# Side-chain recognition between a minibinder and an F5/8 type C domain

The target was an F5/8 type C domain-containing protein from *Afifella*.

Target sequence: MALNGAALTLLGGRRGPTVPAYKYYRIRCLSFSANYWWRVREFELYPESGLAGTKLIGTASASSQKSTSEIPARAVDGNLETYWGARTSRAANVDQWFQITLPKAAIVLSARFSVYSGPGHHANLIAWEGSEDGINWIVLDEQPGTSTNRAWVNFERR

Starting binder sequence: MEVEYTYFKQYQYDPNIRDEDGYYDREYYVLERRSRDSDGITYSNRVLKSTDLSEIEAKYRELQ

A model of the two together, with the target as the first chain:
């Protein structure tokens, strides 16, 4: 029987716990505490576990934006006083996510985002996801949110 | 493998379009396949993105 790319894929792609590199990483609100605009003060990607190593830099985008001032770039500028805001309040069937696109695929082992919230203004559950194409995503971690403004929600890759 | 289909609204900023609520954006719908494999890994795959909700609903019914 002739072997081809499928056989090679089985041998190469089925080895131990190799961690794939992705070009696209996002956080996605899976449930929300109230009908607010989800806002993110900062979203950070780290090459090592435990938020270690030098933060990776990429281009920000999002599912929507509330205004010309609360644009995605405001959540990757290193300034906790600025933030991105989604256009609409959390409501059924409104998708809310924030994304960093890296200049090339990289292994990212941990991440965090800084909460914009007071009581009733935060996401209750957030997925951290990775993708090679921006269309097909894999969940890397899920974490509960917090109502504490400027606090961080931390993710570790499994 | 468990599979579920859902669809969501998204809004894309567009300074040339003004909706009835005063926002400058275009509304889209995204149909998504969510699945979980035997190892517990969760995937989300975009099936269809359209400004036409009827197209999304027709595809959603087809996939049920």
């Amino acid at each position: 029987m002739a072997l081809n790319g499928a056989a090679l894929t089985l041998l190469g792609g089925r080895r131990g716990p190799t961690v794939p590199a992705y070009k696209y990483y996002r956080i996605r609100c899976l449930s929300f505490s109230a009908n607010y605009w989800w806002r993110v003060r900062e979203f950070e990607l780290y090459p090592e576990s435990g938020l270690a190593g030098t933060k990776l830099i990429g281009t920000a985008s999002a599912s929507s934006q509330k205004s010309t001032s609360e644009i995605p770039a405001r959540a990757v500028d290193g300034n906790l006083e600025t933030y991105w805001g989604a256009r609409t309040s959390r409501a059924a069937n409104v998708d809310q996510w924030f994304q960093i696109t890296l200049p090339k695929a990289a292994i990212v082992l941990s991440a965090r985002f800084s909460v914009y919230s007071g009581p009733g203004h935060h996401a209750n559950l957030i997925a951290w996801e990775g993708s090679e194409d921006g269309i097909n995503w894999i969940v890397l971690d899920e974490q509960p949110g917090t109502s504490t403004n400027r606090a961080w929600v931390n993710f570790e890759r499994r | 493998m468990e599979v579920e289909y859902t669809y969501f609204k998204q809004y894309q900023y567009d300074p040339n379009i003004r909706d009835e609520d005063g926002y400058y954006d275009r509304e889209y719908y995204v149909l998504e396949r969510r699945s979980r494999d035997s190892d517990g890994i969760t995937y989300s795959n975009r099936v269809l993105k359209s400004t036409d909700l009827s197209e999304i609903e027709a595809k959603y019914r087809e996939l049920q």

All structures and effects described here are a structural model's predictions, plausible but unverified by experiment.

## Design 1

The binder with F8I, K9S, Y43F and S44D was predicted to fall far short of the starting design. No reliable pose emerged. Originally, on the binder's first strand, Phe8 lay against target Asn93 and Asp95, and Lys9 paired with their backbone. On its third strand, Tyr43 met target Ile138 and Ser44 paired with target Trp137. Both regions changed together, so the cause remained open.

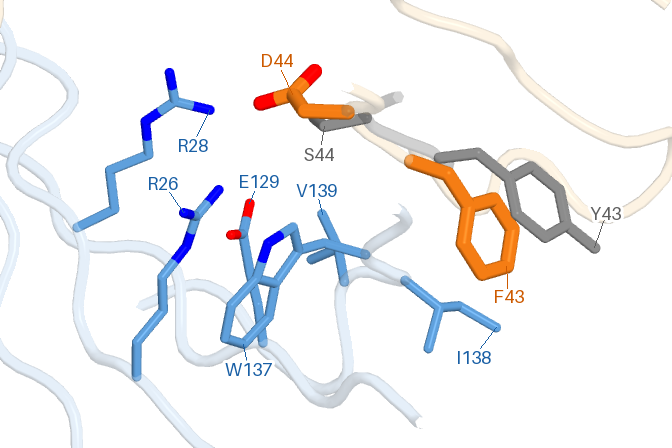
S44D and Y43F laid onto the starting pose near target Trp137 and Ile138, with old side chains gray, new ones orange and target residues blue. These views use one predicted model apiece and draw its polar contacts as dashes; the discussion ignores those that don't recur across predictions.

## Design 2

Carrying K9P, Q10P, N45T and S54R, the modelled complex appeared far less stable than the starting one. It could not be placed with confidence. Proline lacks an amide hydrogen and suits strands poorly, so it probably disrupted the backbone pairing at binder position 9. Binder Gln10 and Asn45 had also donated or accepted hydrogen bonds at target Asp95 and Asn136, respectively, while helical Ser54 had no lasting contact.

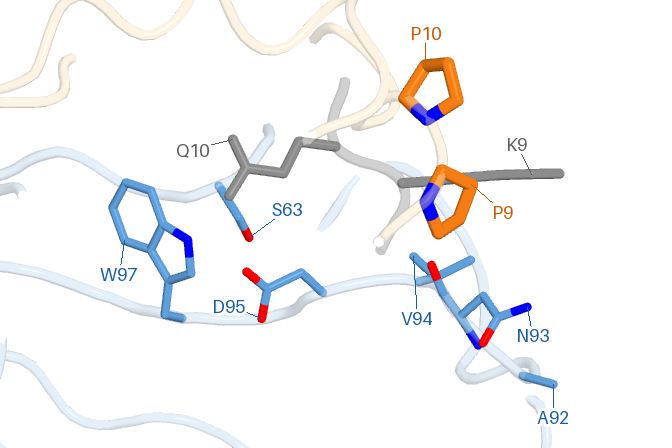
K9P and Q10P laid onto the starting pose near target Asn93, Val94 and Asp95.

## Design 3

The variant with Y13R and S44I was predicted to bind more avidly than the starting design, and it became the current lead. Binder Ile44 kept serine's backbone bonding to target Trp137 and added side-chain contact with it. A β-branched, nonpolar residue suits both a strand and an aromatic neighbour, making this the likelier source of the gain. In the binder's loop, Arg13 only grazed target Gln65, where tyrosine had rested. Binder Arg46 also gained a backbone hydrogen bond to target Asn136.

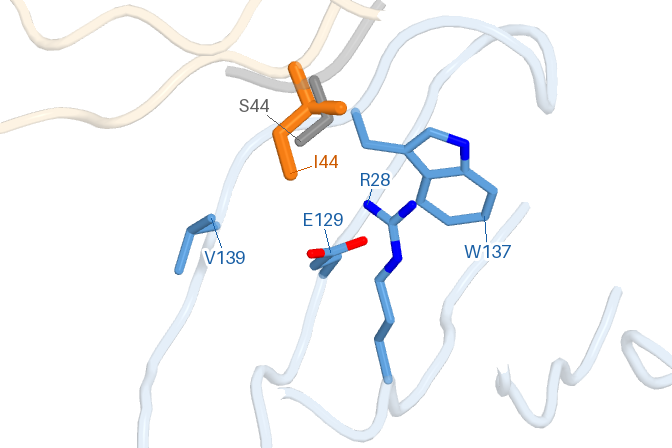
S44I beside target Trp137 and Val139.

## Design 4

The binder with Q10M and R46I was predicted to underperform the current lead by a wide margin. Binder Met10 lost glutamine's hydrogen bond to target Asp95 and found no lasting partner. Binder Ile46 still touched target Ile135 but lacked the bond to Asn136. Losing these polar links probably outweighed any benefit of added hydrophobicity.

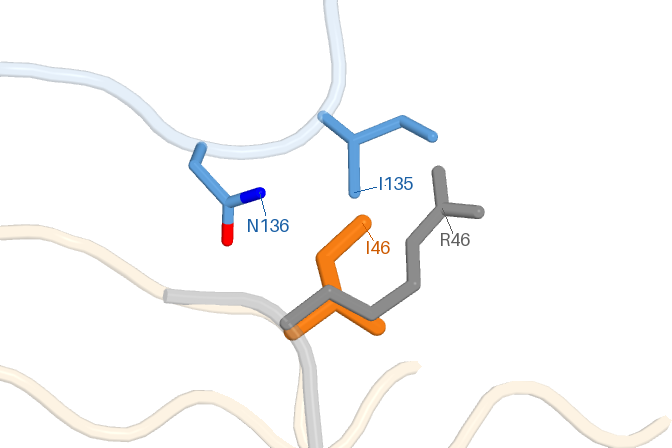
R46I beside target Ile135 and Asn136.

## Design 5

With E32Y and I44L, the computed complex appeared much less stable than the current lead. No dependable pose was found. On the binder's second strand, Glu32 had formed a salt bridge with target Arg28, which neutral tyrosine could not reproduce. Leucine at binder position 44 branches farther from the backbone than isoleucine and may have fitted target Trp137 less well. Either substitution could have been responsible.

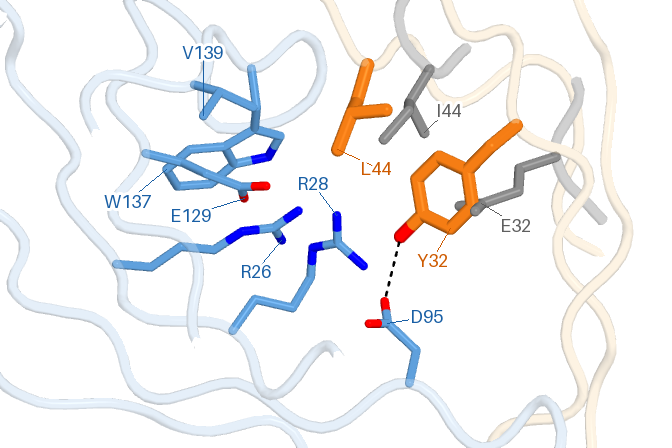
I44L and E32Y with target Trp137 and Arg28.

## Design 6

The variant with K9Q and R46G was expected to bind less avidly than the current lead. Binder Gln9 preserved the pairing with target Asn93 and Asp95 and added contact with Val94. Binder Gly46 formed a backbone bond to target Ile135 but gave up arginine's side-chain contact there and its bond to Asn136. That loss, together with glycine's flexibility, offered the readier explanation.

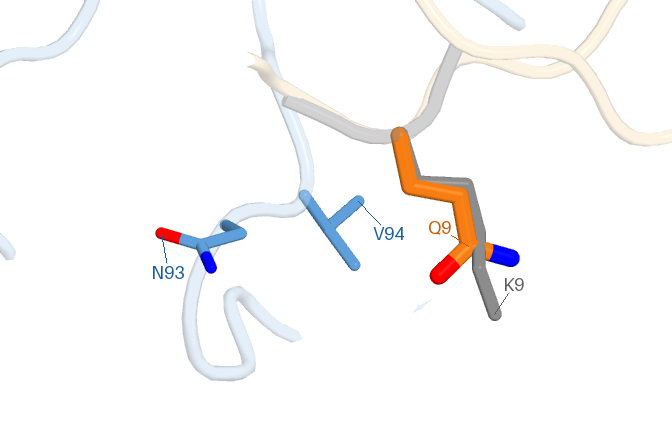
K9Q beside target Asn93 and Val94.

## Design 7

The binder with T42V and R46W underperformed the current lead in the prediction. Binder Val42, like threonine, paired with and lay against target Val139. Binder Trp46 retained arginine's contacts with target Ile135 and Asn136. The contacts therefore did not explain the decline.

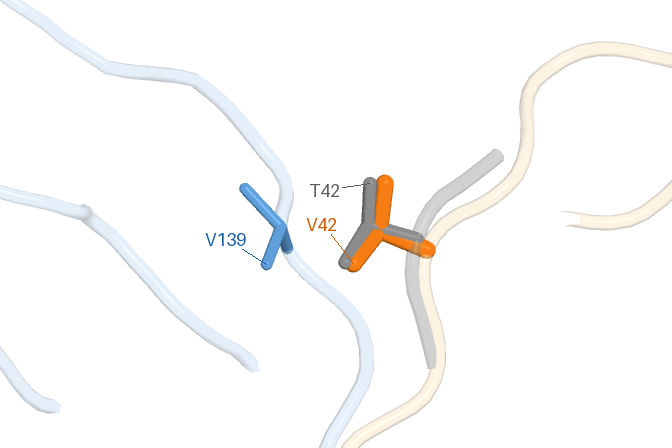
T42V beside target Val139.

## Design 8

Carrying R13W, Y23Q, T42N and I44V, the modelled complex appeared less stable than the current lead. In the binder's loop, Trp13 settled against target Gln65 and Gln23 reached target Lys66 and Arg87. Binder Asn42 kept its hold on target Val139, while Val44 kept only backbone bonding to target Trp137. Elsewhere, binder Gln10, Arg34 and Arg46 lost polar links to target Asp95, Glu142 and Asn136, respectively. The new loop contacts apparently did not compensate.

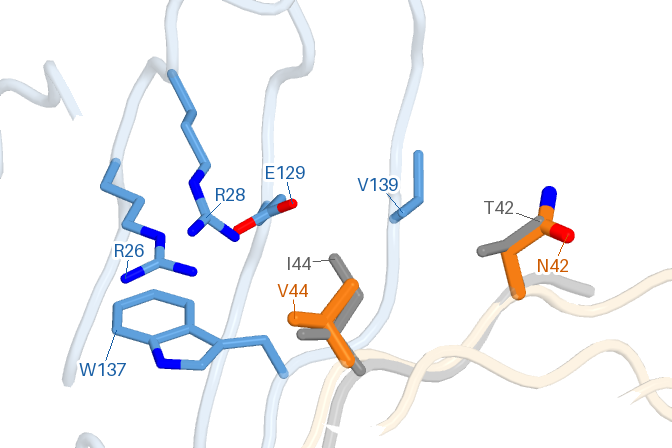
I44V and T42N beside target Trp137 and Val139.

## Design 9

The variant with E20P, T42L, I44S and I56V was predicted to bind far less avidly than the current lead. Binder positions 20 and 56 made no lasting target contact before or after, and Leu42 preserved the contacts with target Val139. Returning binder position 44 to serine removed side-chain contact with target Trp137, a plausible contributor. The binder's Arg34 also lost its salt bridge to target Glu142.

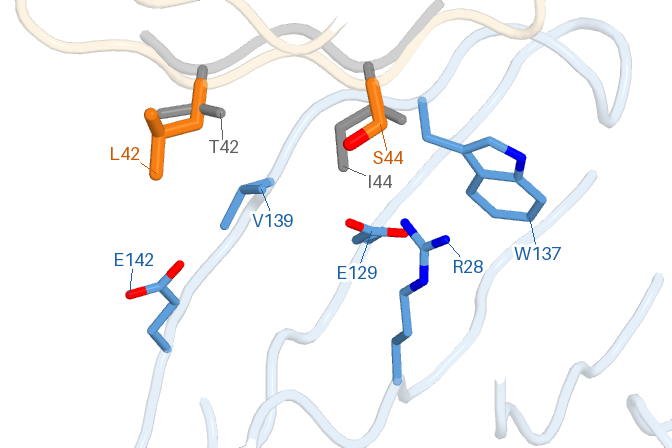
I44S and T42L beside target Trp137 and Val139.

## Design 10

The binder with E32Q and Y43P was predicted to underperform the current lead. Binder Gln32 reduced the salt bridge with target Arg28 to a neutral hydrogen bond. Binder Pro43 still touched target Ile138, as tyrosine had, but may have strained the third strand. The two effects could not be separated.

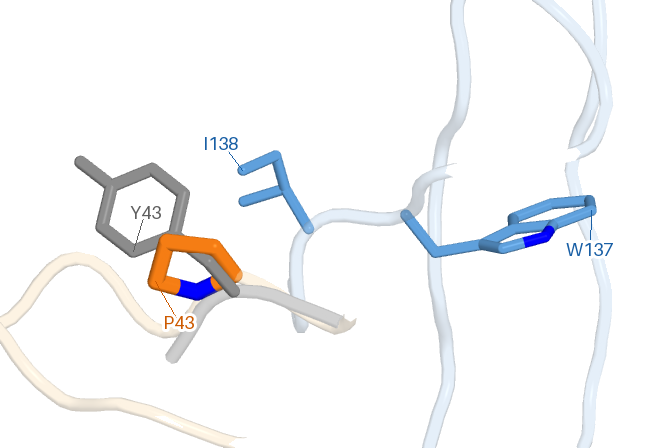
Y43P beside target Trp137 and Ile138.

## Design 11

Carrying Y7H, Y11L, R13K and I44V, the computed complex appeared more stable than the current lead, and this design took its place. Binder His7 made a backbone hydrogen bond to target Asn93, which tyrosine had only brushed. Binder Leu11 nestled among target Ser64, Arg87 and Val94, whereas tyrosine had met Ser64 and Thr88. Binder Lys13 had no lasting contact, and Val44 retained both pairing and side-chain contact with target Trp137.

The binder's Tyr24 gained contact with target Ser64 and Gln65, although its Asp19 lost a salt bridge to target Arg87. A closer fit along the first strand may explain the gain. Valine at position 44 had also appeared in design 8, so it did not ensure improvement.

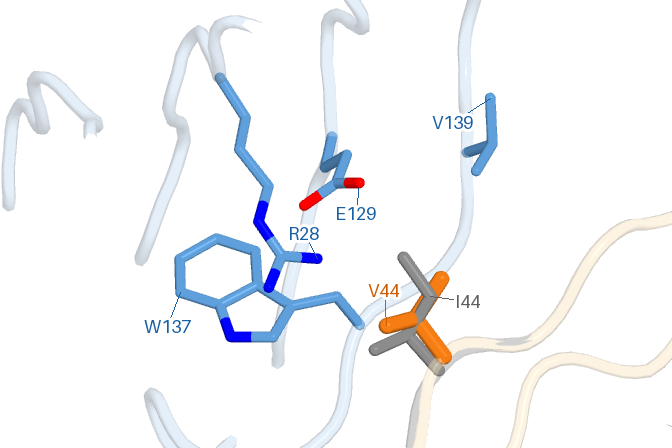
I44V beside target Trp137 and Val139.

## Design 12

The variant with K9G and R34M was expected to bind much less avidly than the current lead. Binder Gly9 kept its backbone bonds but lost contact with target Val94, as did binder Leu11, suggesting a looser strand. Binder Met34 left the interface, sacrificing the salt bridge to target Glu142. Removing arginine's like charge from beside target Arg28 evidently did not offset these losses.

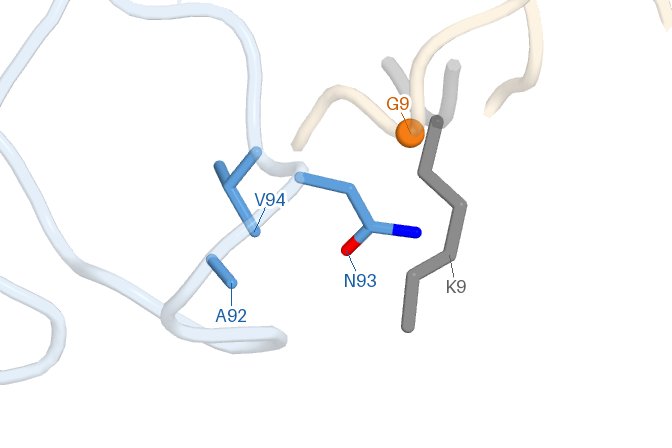
K9G beside target Asn93 and Val94.

## Design 13

The binder with Q10H, L11S, E32Q and I41M was predicted to fall well below the current lead. There, binder Gln10 had hydrogen-bonded to target Trp97 and the backbone of Ser63; histidine turned to Asp95 instead. Binder Ser11 seemed too small to fill leucine's place and only skimmed the target. Binder Gln32 again gave up the charge pairing with target Arg28, while Met41 maintained contact with target Ile138.

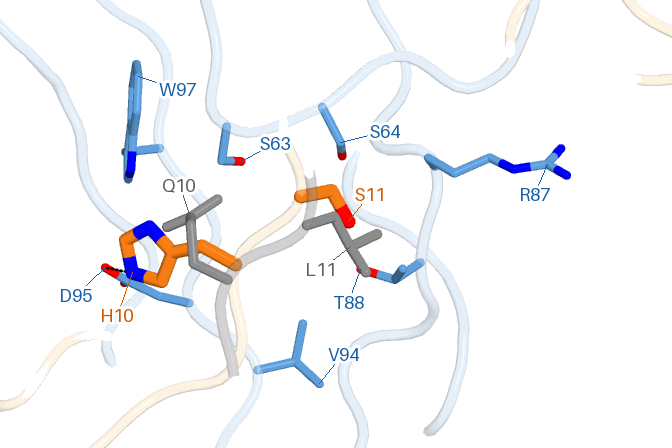
L11S and Q10H among target Ser63, Ser64, Val94, Asp95 and Trp97.

## Design 14

With K9V, Q10K, Y23L and V44S, the modelled complex appeared far less stable than the current lead. Binder Val9 preserved the backbone pairing, and Leu23 reached target Gln65 and Ser67. Binder Lys10 traded glutamine's hydrogen bonds for a salt bridge to target Asp95, but brought positive charge close to target Arg28. Binder Ser44 again lacked side-chain contact with target Trp137. These last two changes were the most plausible costs.

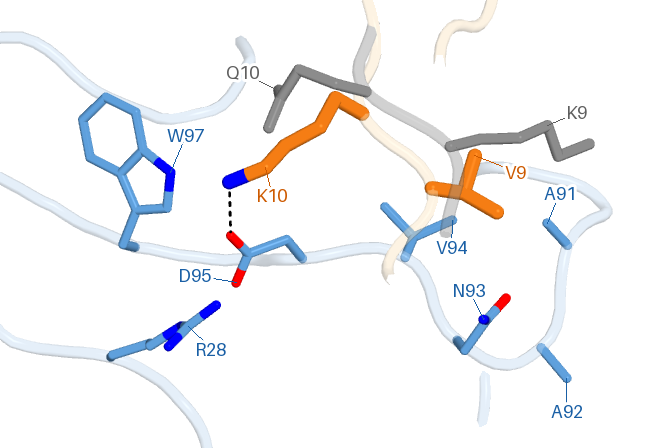
K9V and Q10K near target Arg28, Val94, Asp95 and Trp97.

## Design 15

The variant with K9E and T42D was predicted to bind far less avidly than the current lead. Both binder positions kept their contacts, with target Asn93 to Asp95 and with Val139, respectively. However, binder Tyr24 withdrew from target Ser64 and Gln65, and binder Val44 lost side-chain contact with target Trp137. Carboxylates beside nonpolar valines may have been unfavourable, but the contacts did not establish this.

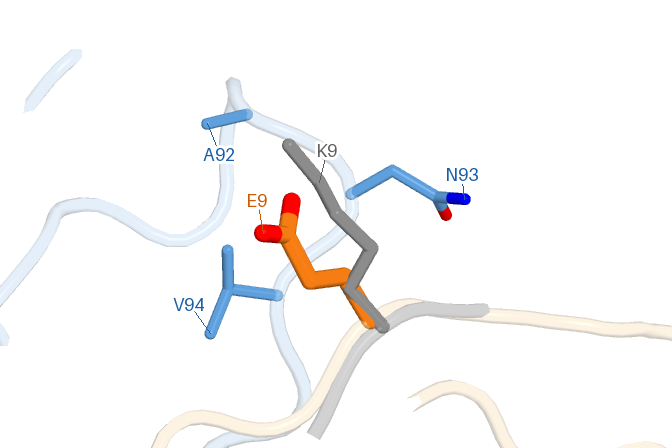
K9E beside target Asn93 and Val94.

## Design 16

The binder with F8Y and E32D was predicted to underperform the current lead severely. Binder Tyr8 kept phenylalanine's contacts and also reached target Arg28, to which binder Asp32 still formed a salt bridge. Yet the pose shifted, separating binder Tyr24 from target Ser64 and Gln65, and binder Ile41 from target Ile138. The added hydroxyl or the shorter acid may have forced this adjustment.

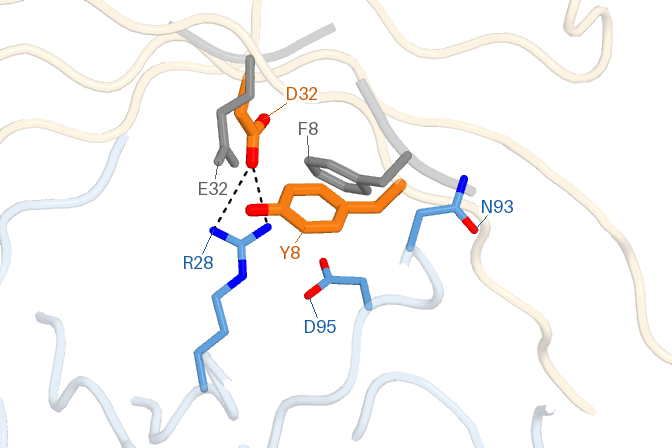
F8Y and E32D near target Arg28, Asn93 and Asp95.

## Design 17

Carrying H7K, F8T, T42W and R46Y, the computed complex appeared much less stable than the current lead. Binder Lys7 lost the bond to target Asn93, and the small Thr8 scarcely reached the surface phenylalanine had covered. Binder Trp42 and Tyr46 retained their predecessors' contacts with target Val139, Ile135 and Asn136. The pose shifted and binder Val44 lost side-chain contact with target Trp137, perhaps because the first strand was less well anchored.

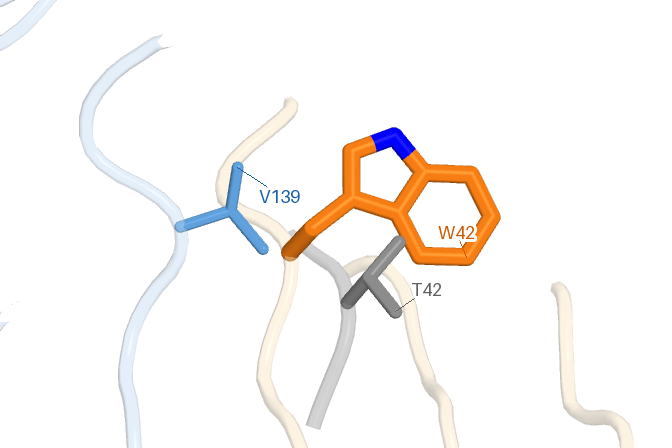
T42W beside target Val139.

## What the predictions favor

Design 11 was the best overall, with a confidently modelled interface and predicted binding far better than at the start. It carried the net substitutions Y7H, Y11L, Y13K and S44V.

Final binder sequence: MEVEYTHFKQLQKDPNIRDEDGYYDREYYVLERRSRDSDGITYVNRVLKSTDLSEIEAKYRELQ

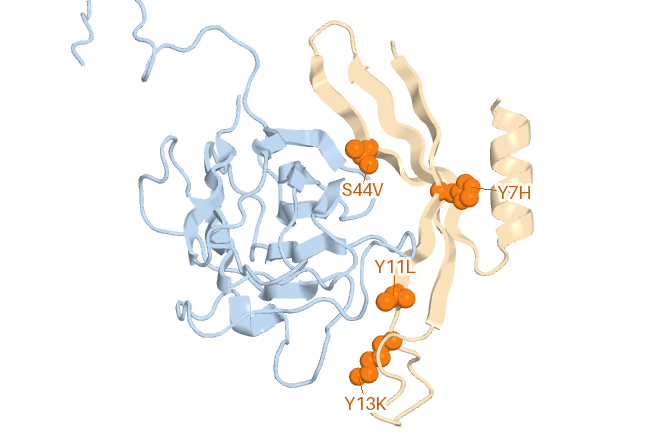
The final complex, with the target pale blue, the binder pale orange and side chains that differ from the start as orange spheres.

Every design combined substitutions, so preferences at single positions remained inferences. The predictions favored a binder paired through its backbone with two stretches of the target. Along target Asn93 to Asp95, they favored His7, an aromatic Phe8 without a hydroxyl, and Lys9 reaching target Val94. Next came a neutral, hydrogen-bonding Gln10 for target Ser63 and Trp97, and a nonpolar Leu11 among target Ser64, Arg87 and Val94, with binder Tyr24 covering the neighbouring surface.

Along target Ile135 to Val139, the clearest preference was a β-branched, nonpolar residue at binder position 44, isoleucine or valine, against target Trp137. The binder's Ile41 and Tyr43 covered target Ile138, its Asn45 bonded to target Asn136, and no design replacing its Thr42 or Arg46 improved. Between the strands, the predictions favored complementary charges: binder Glu32 for target Arg28 and binder Arg34 for target Glu142.

The changes to avoid, by these predictions, were proline or glycine in the pairing strands, acids at binder positions 9, 42 and 44, small side chains at 8, 11 and 44, and loss of either salt bridge.